Designing a minibinder against endoribonuclease YbeY

Target, endoribonuclease YbeY from Gammaproteobacteria: MTITIDLQIATDQSVPAAAQFQQWAEAALAELDEDAELTIRLVDTAESAELNEDYRGKSGPTNVLSFPFESPVPMTPVLLGDLVICSQVVLDEANTQGKAAEDHWAHMVVHGCLHLLGYDHLQDDEAEHMEALEISILQKLKINNPYIEQGPVK

Starting binder: MKLKGLKKKNPIGYIVAIISVSPERVEEILEKNGILEKDIDGVIVRYHDGKPVIFIWFRKDLEKAEKLAKILREEGVKDENIVVLEAKVYGSR

This is the structural model for those sequences.
Amino acid sequence: MTITIDLQIATDQSVPAAAQFQQWAEAALAELDEDAELTIRLVDTAESAELNEDYRGKSGPTNVLSFPFESPVPMTPVLLGDLVICSQVVLDEANTQGKAAEDHWAHMVVHGCLHLLGYDHLQDDEAEHMEALEISILQKLKINNPYIEQGPVK
Amino acid sequence: MKLKGLKKKNPIGYIVAIISVSPERVEEILEKNGILEKDIDGVIVRYHDGKPVIFIWFRKDLEKAEKLAKILREEGVKDENIVVLEAKVYGSR
């Protein structure tokens, strides 16, 4: 199983290395039994806000938007879809929550990848299941449970 | 326009999936109908069972996606080989 990332850096801010995005995505996608591809696009607040408003109807930027892709035919590699991550929001949240920036980046990638797999958090039981998976994956990356003291990531 | 080697420029949007039609044939259709690289937001070419599957993205623009689908039908692409898709979106609460 090979995970291929099209990493698109559309921000001038400092961001994690490509190898880190690879590590985080592979951890989140470890149970796939096929080769897969995804796009991770790193953006400023303007693009994040535009997408959040256009596709979710919510004002302002957000930390991660996930756009799953459902192919009309089977294919290999599987096209999982796209993550759009706003570097400024990630940094601000990490500072506010007292988290290492890299740990918060990892959480956003894992969270987004689970959405690409079809997990959701609209219902309480779905949210608990998705959070449990996030915690398990992040523990394998040696990252503490992000839901202790800070509340759940939405 | 040459589809081979084009990178996906923007994630998300409306997608026209073109099944079992060669990249060369799609290129001919796009050129004949005046559709330029600047008019599309991304292209992926993949293969399933040796047959091509081509995905063309239109960010925020269902009308462009539907227009391409109509053009493909007019050019003789079978309806069953044309699928218009809308990306789903998830975010934090």

All structures and binding effects described here are computed, and none has been measured.

The first mutant combines p.Arg46His, p.His48Ile and p.Val89Tyr. On the binder's second strand, Arg46 forms a salt bridge with target Glu37 and His48 hydrogen-bonds to the backbone of target Pro74, while loop residue Val89 rests on target Tyr55, Arg56 and Phe67. Adding these replacements should make binding much weaker, so the starting design remains the incumbent. Ile48 meets target Val73 and Met75, and Tyr89 keeps valine's partners, but His46 loses the salt bridge. That loss may matter, although no replacement is isolated.

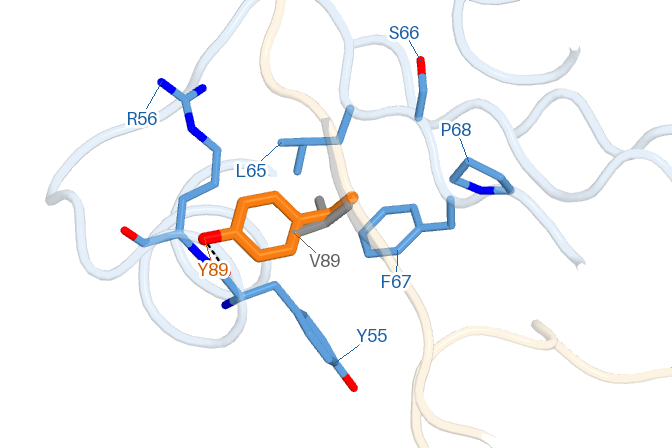
The p.Val89Tyr site with target Tyr55, Arg56 and Phe67, showing the old side chain in gray, the new one in orange and target residues in blue. In every panel, a dashed line is a polar contact in that particular model; some don't hold up in repeat predictions, and the text doesn't count them.

The next mutant carries p.Ile12Asp and p.Arg59Glu. The binder's Ile12, in a loop, lies against target Leu51, Tyr55 and Phe67, and Arg59, on the third strand, pairs with target Glu50. The combination is a large predicted loss for binding and is dropped. Asp12 hydrogen-bonds to target Tyr55 but sits near the like charge of target Asp54, and Glu59 has no stable partner. Acidic side chains probably suit this greasy, acid-flanked patch poorly.

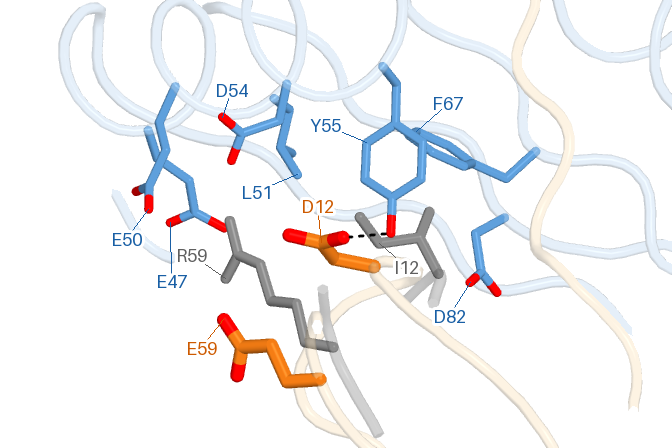
Replacements p.Ile12Asp and p.Arg59Glu near target Glu50, Leu51, Asp54, Tyr55 and Phe67.

Two binder loops change with p.Lys8Glu and p.Gly91Asn. Lys8 forms a salt bridge with target Asp82, and Gly91 only grazes the target around Arg56 and Val64. According to the structural model, the pair decreases binding, and the incumbent stays. Asn91 gains hydrogen bonds to target Arg56 and Thr62, while Glu8 loses contact. The charge reversal or crowding at the former glycine could outweigh the new bonds.

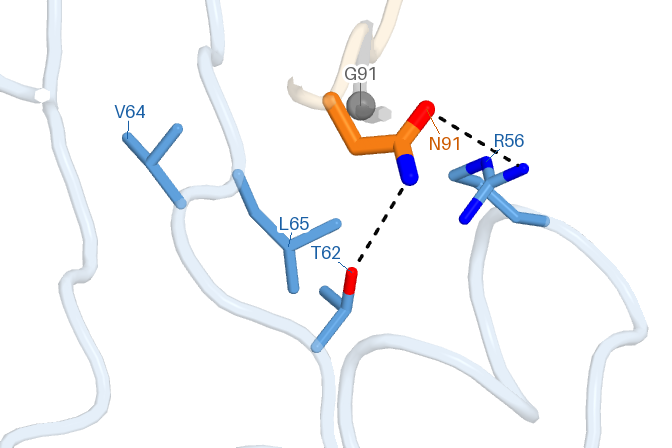
The p.Gly91Asn site beside target Arg56, Thr62, Val64 and Leu65.

Next come p.Lys7Met, p.His48Val and p.Leu85Ile. In the binder, Lys7 has no lasting target contact, His48 touches target Pro74, and Leu85, on the fourth strand, leans on target Phe69. Introduced together, they are a predicted improvement for binding, and all three enter the incumbent. Met7 makes no contact, Val48 only brushes target residues 73 to 75, and Ile85 meets target Pro72. Valine and isoleucine favor strands and may steady the binder's sheet. The histidine's hydrogen bond appears dispensable.

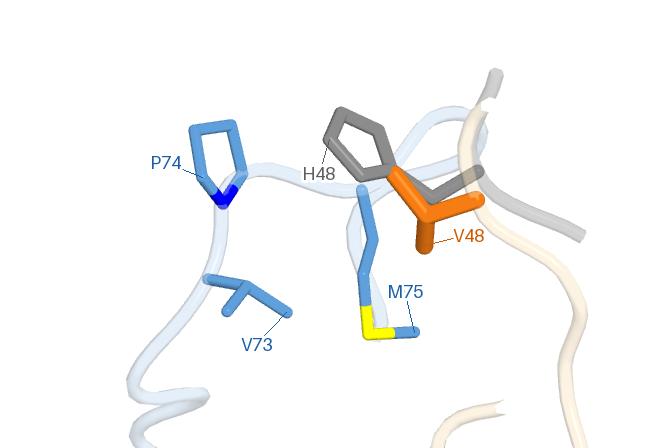
The p.His48Val site beside target Val73, Pro74 and Met75.

The following mutant pairs p.Ile15Ala with p.Ser20Asp. The binder's Ile15, on the first strand, contacts target Phe69, while Ser20 has no regular partner. In this binder, the pair is expected to boost binding, and both are carried forward. Ala15 hardly reaches the ring and Asp20 makes no contact, but binder Ile85 now meets target Phe69 and binder Val48 meets target Met75. A smaller residue 15 may let the sheet settle differently, though the credit cannot be divided.

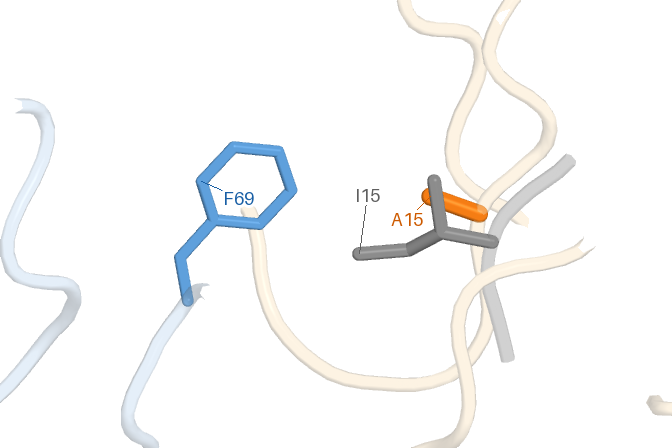
The p.Ile15Ala site next to target Phe69.

Another mutant introduces p.Gly5Asp and p.Trp57Lys. The binder's Gly5 makes no sustained contact, and Trp57, on the third strand, lies against target Phe69. Checked in silico, this looks like a downgrade, and it is set aside. Asp5 finds no partner, and Lys57 scarcely touches the phenylalanine. A flexible, charged chain is probably a poor substitute for a broad aromatic face here.

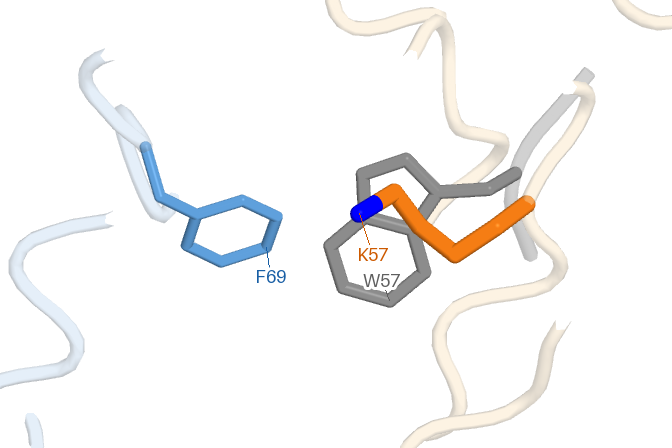
The p.Trp57Lys site next to target Phe69.

With p.Lys38Ser and p.Arg59Gly, the binder gives up two basic residues. Lys38 has no stable target contact, and in the incumbent Arg59 only skims target Leu51 and Tyr55. Adding these replacements should leave binding about the same, and the incumbent is kept. Ser38 makes no contact and Gly59 very little, suggesting that neither original side chain contributes much at this stage.

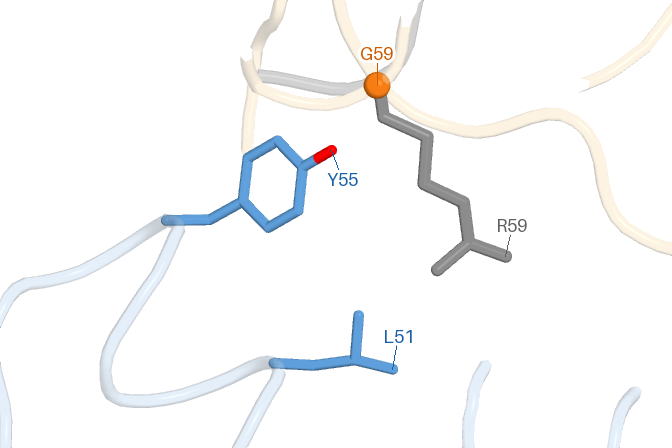
The p.Arg59Gly site near target Leu51 and Tyr55.

Replacements p.Val89Thr and p.Tyr90Asn alter the binder's C-terminal loop. Val89 contacts target Tyr55, Arg56, Leu65 and Phe67. Tyr90 covers target Pro68, His115 and Asp120, and its backbone hydrogen-bonds to that of target Ser66. The pair is a computed loss for binding and is not kept. Thr89 lets go of target Leu65, while Asn90 retains the backbone bond but covers only target His115. Reduced nonpolar coverage is the likely cost.

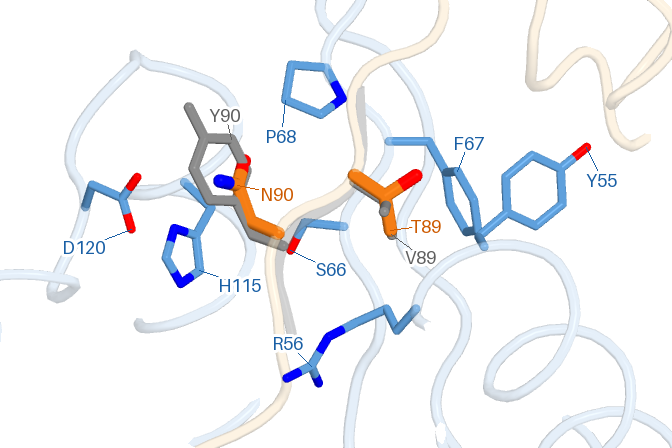
Replacements p.Val89Thr and p.Tyr90Asn with target Tyr55, Arg56, Ser66, Phe67, Pro68 and His115.

The next mutant combines p.Ile12Leu, p.Ile85His and p.Lys88Ala. The binder's Ile12 now touches target Tyr55, Phe67 and Asp82, Ile85 touches target Phe69 and Pro72, and Lys88 touches target Pro68. According to the structural model, the set sharply decreases binding, so the incumbent stands. Leu12 trades target Tyr55 for Leu51, His85 loses target Pro72, and Ala88 keeps its contact. Altered shape at 12 or added polarity at 85 could be responsible.

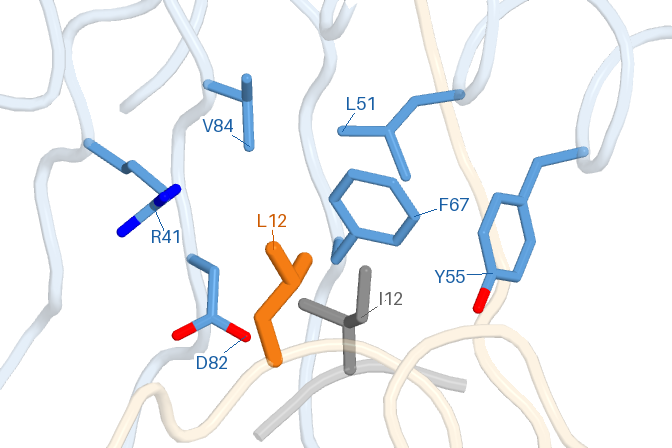
The p.Ile12Leu site among target Leu51, Tyr55, Phe67 and Asp82.

Two hydrophobic binder residues grow with p.Ile44Phe and p.Val89Ile. Ile44, on the second strand, sits by target Leu79, and Val89 rests on target Tyr55, Arg56, Leu65 and Phe67. Introduced into this binder, the pair is a predicted setback and is discarded. Both new residues keep the same partners, though binder Val48 loses target Met75. The contacts do not clearly explain the result.

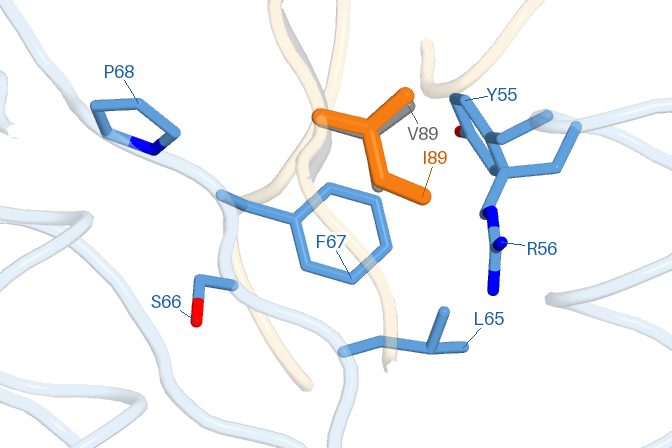
The p.Val89Ile site against target Tyr55, Arg56, Leu65 and Phe67.

Then come p.Pro11Lys and p.Ile56Val. The binder's Pro11, in a loop, lies at the edge of contact with target Thr39 and Asp82, and Ile56, on the third strand, has no target partner. In this binder, the pair boosts predicted binding and joins the incumbent. Lys11 forms a salt bridge and a backbone hydrogen bond with target Asp82, hydrogen-bonds to target Thr39 and lies along target Phe69 and Gly81. Unlike proline, lysine offers a backbone NH and a positive charge, which plausibly explains the gain. Val56 makes no contact but may act through the fold.

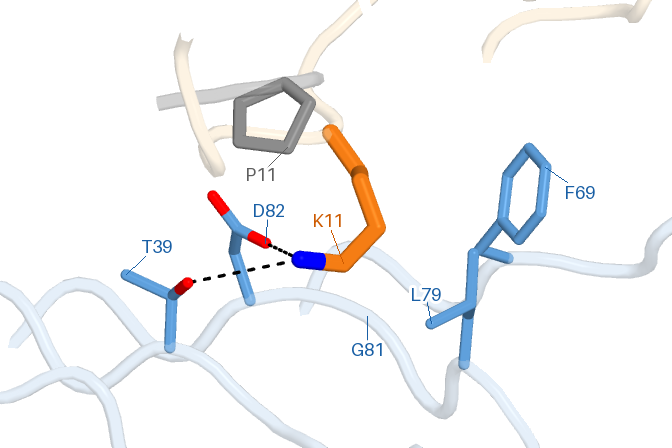
The p.Pro11Lys site with target Thr39, Phe69, Gly81 and Asp82.

The following mutant carries p.Ile19Phe and p.Lys60Val. The binder's Ile19, on the first strand, contacts target Val73, while loop residue Lys60 lies against target Asp54 and Tyr55 and forms a salt bridge with the aspartate. Checked in silico, this looks like a major downgrade, and the incumbent is retained. Phe19 additionally reaches target Pro72, and Val60 keeps its neighbors without the salt bridge. The missing charge or the bulkier ring may be the cause.

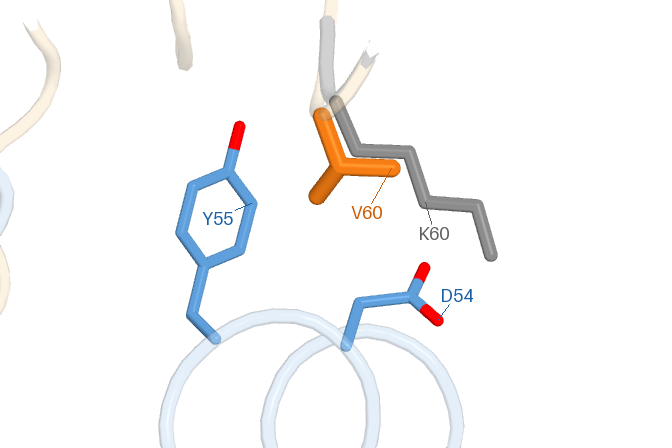
The p.Lys60Val site beside target Asp54 and Tyr55.

Another mutant pairs p.Ile19His with p.Arg59Asn. The binder's Ile19 rests on target Val73, and Arg59 lightly touches target Leu51 and Tyr55. Adding the pair should make binding much weaker, so neither is adopted. His19 reaches target Pro72 as well as Val73, and Asn59 hydrogen-bonds to target Tyr55. Since glycine at 59 is tolerated and both rings at 19 accompany large predicted losses, position 19 is the likelier culprit, although asparagine may carry its own cost.

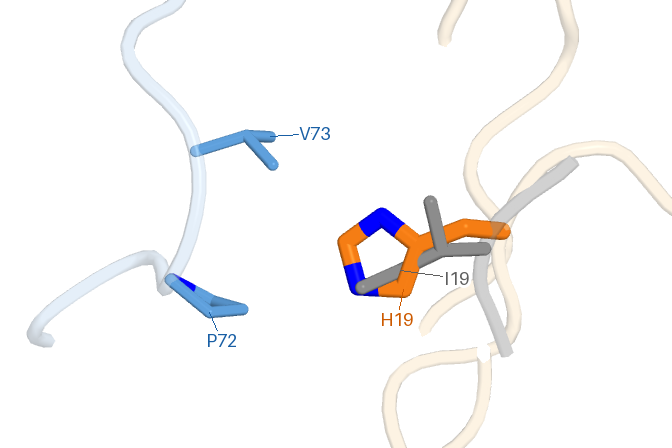
The p.Ile19His site beside target Pro72 and Val73.

Two small binder residues change with p.Ala17Met and p.Gly91Ser. Ala17, on the first strand, touches target Pro72, and Gly91 passes close to target Arg56, Val64 and Leu65. The combination is a large computed loss for binding and is dropped. Met17 still meets the proline, but binder Ile19 loses target Val73, perhaps pushed away by the longer neighbor. Ser91, like Asn91 earlier, hydrogen-bonds to target Arg56 and Thr62 without a net benefit, hinting that this loop needs glycine's size or flexibility.

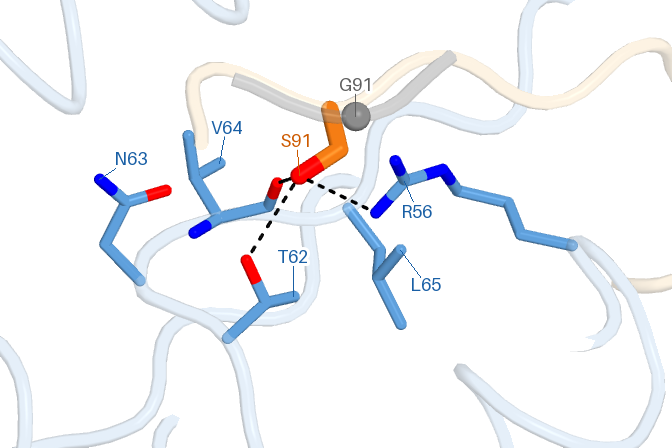
The p.Gly91Ser site with target Arg56, Thr62 and Val64.

Adjacent binder loop residues change with p.Ile12Leu and p.Gly13Val. Ile12 contacts target Tyr55, Phe67 and Asp82, and Gly13 just grazes target Tyr55. According to the structural model, the pair greatly decreases binding, and the incumbent stays. Leu12 again trades target Tyr55 for Leu51, while Val13 presses on target Tyr55 and Phe67. Binder Lys9, Asn10 and Lys11 each lose a contact, suggesting that the loop is displaced.

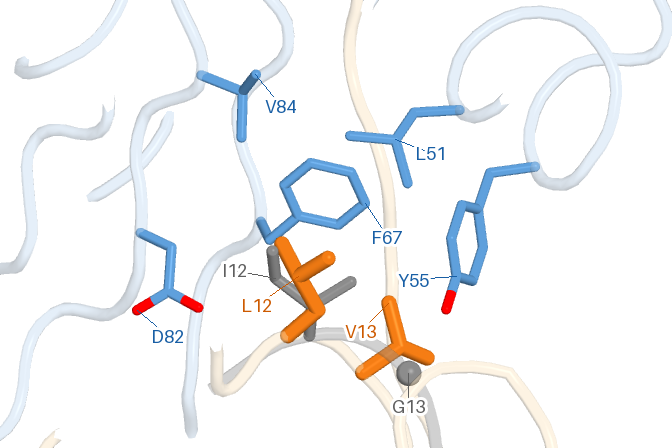
Replacements p.Ile12Leu and p.Gly13Val among target Leu51, Tyr55, Phe67 and Asp82.

The best design overall carries p.Lys7Met, p.Pro11Lys, p.Ile15Ala, p.Ser20Asp, p.His48Val, p.Ile56Val and p.Leu85Ile. Its interface is confidently modelled, and it is predicted to bind far better than the starting design.

Best binder: MKLKGLMKKNKIGYAVAIIDVSPERVEEILEKNGILEKDIDGVIVRYVDGKPVIFVWFRKDLEKAEKLAKILREEGVKDENIVVIEAKVYGSR

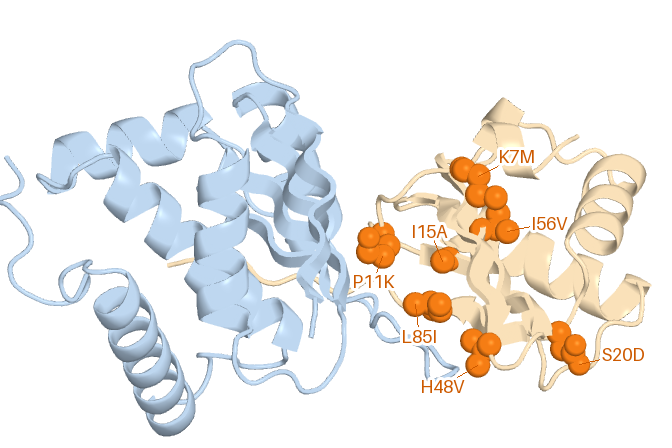
The whole final complex, with the target pale blue, the binder pale orange and side chains that differ from the start as orange spheres.

Against YbeY, the predictions favor a nonpolar sheet beneath the target loop from Phe69 to Met75. Binder Phe55, Trp57 and Ile85 surround target Phe69, while the compact Ala17, Ile19, Val48, Val53 and Val83 meet target Pro72 and Val73, with a small residue at binder position 15. The patch around target Tyr55 and Phe67 appears to suit isoleucine at binder position 12 and valine at 89, with binder Tyr90 covering target Pro68 and His115. Around these patches, the predictions favor basic side chains facing acids, with binder Lys11, Arg46 and Lys60 paired to target Asp82, Glu37 and Asp54 respectively.

Because every mutant carries several replacements, the cautions are inferences. The predictions disfavor acidic residues near target Asp54 and Asp82, rings at binder position 19, extra bulk at 17, loss of the aromatics at 57 and 90, and side chains in place of the glycines at 13 and 91, even when these add contacts.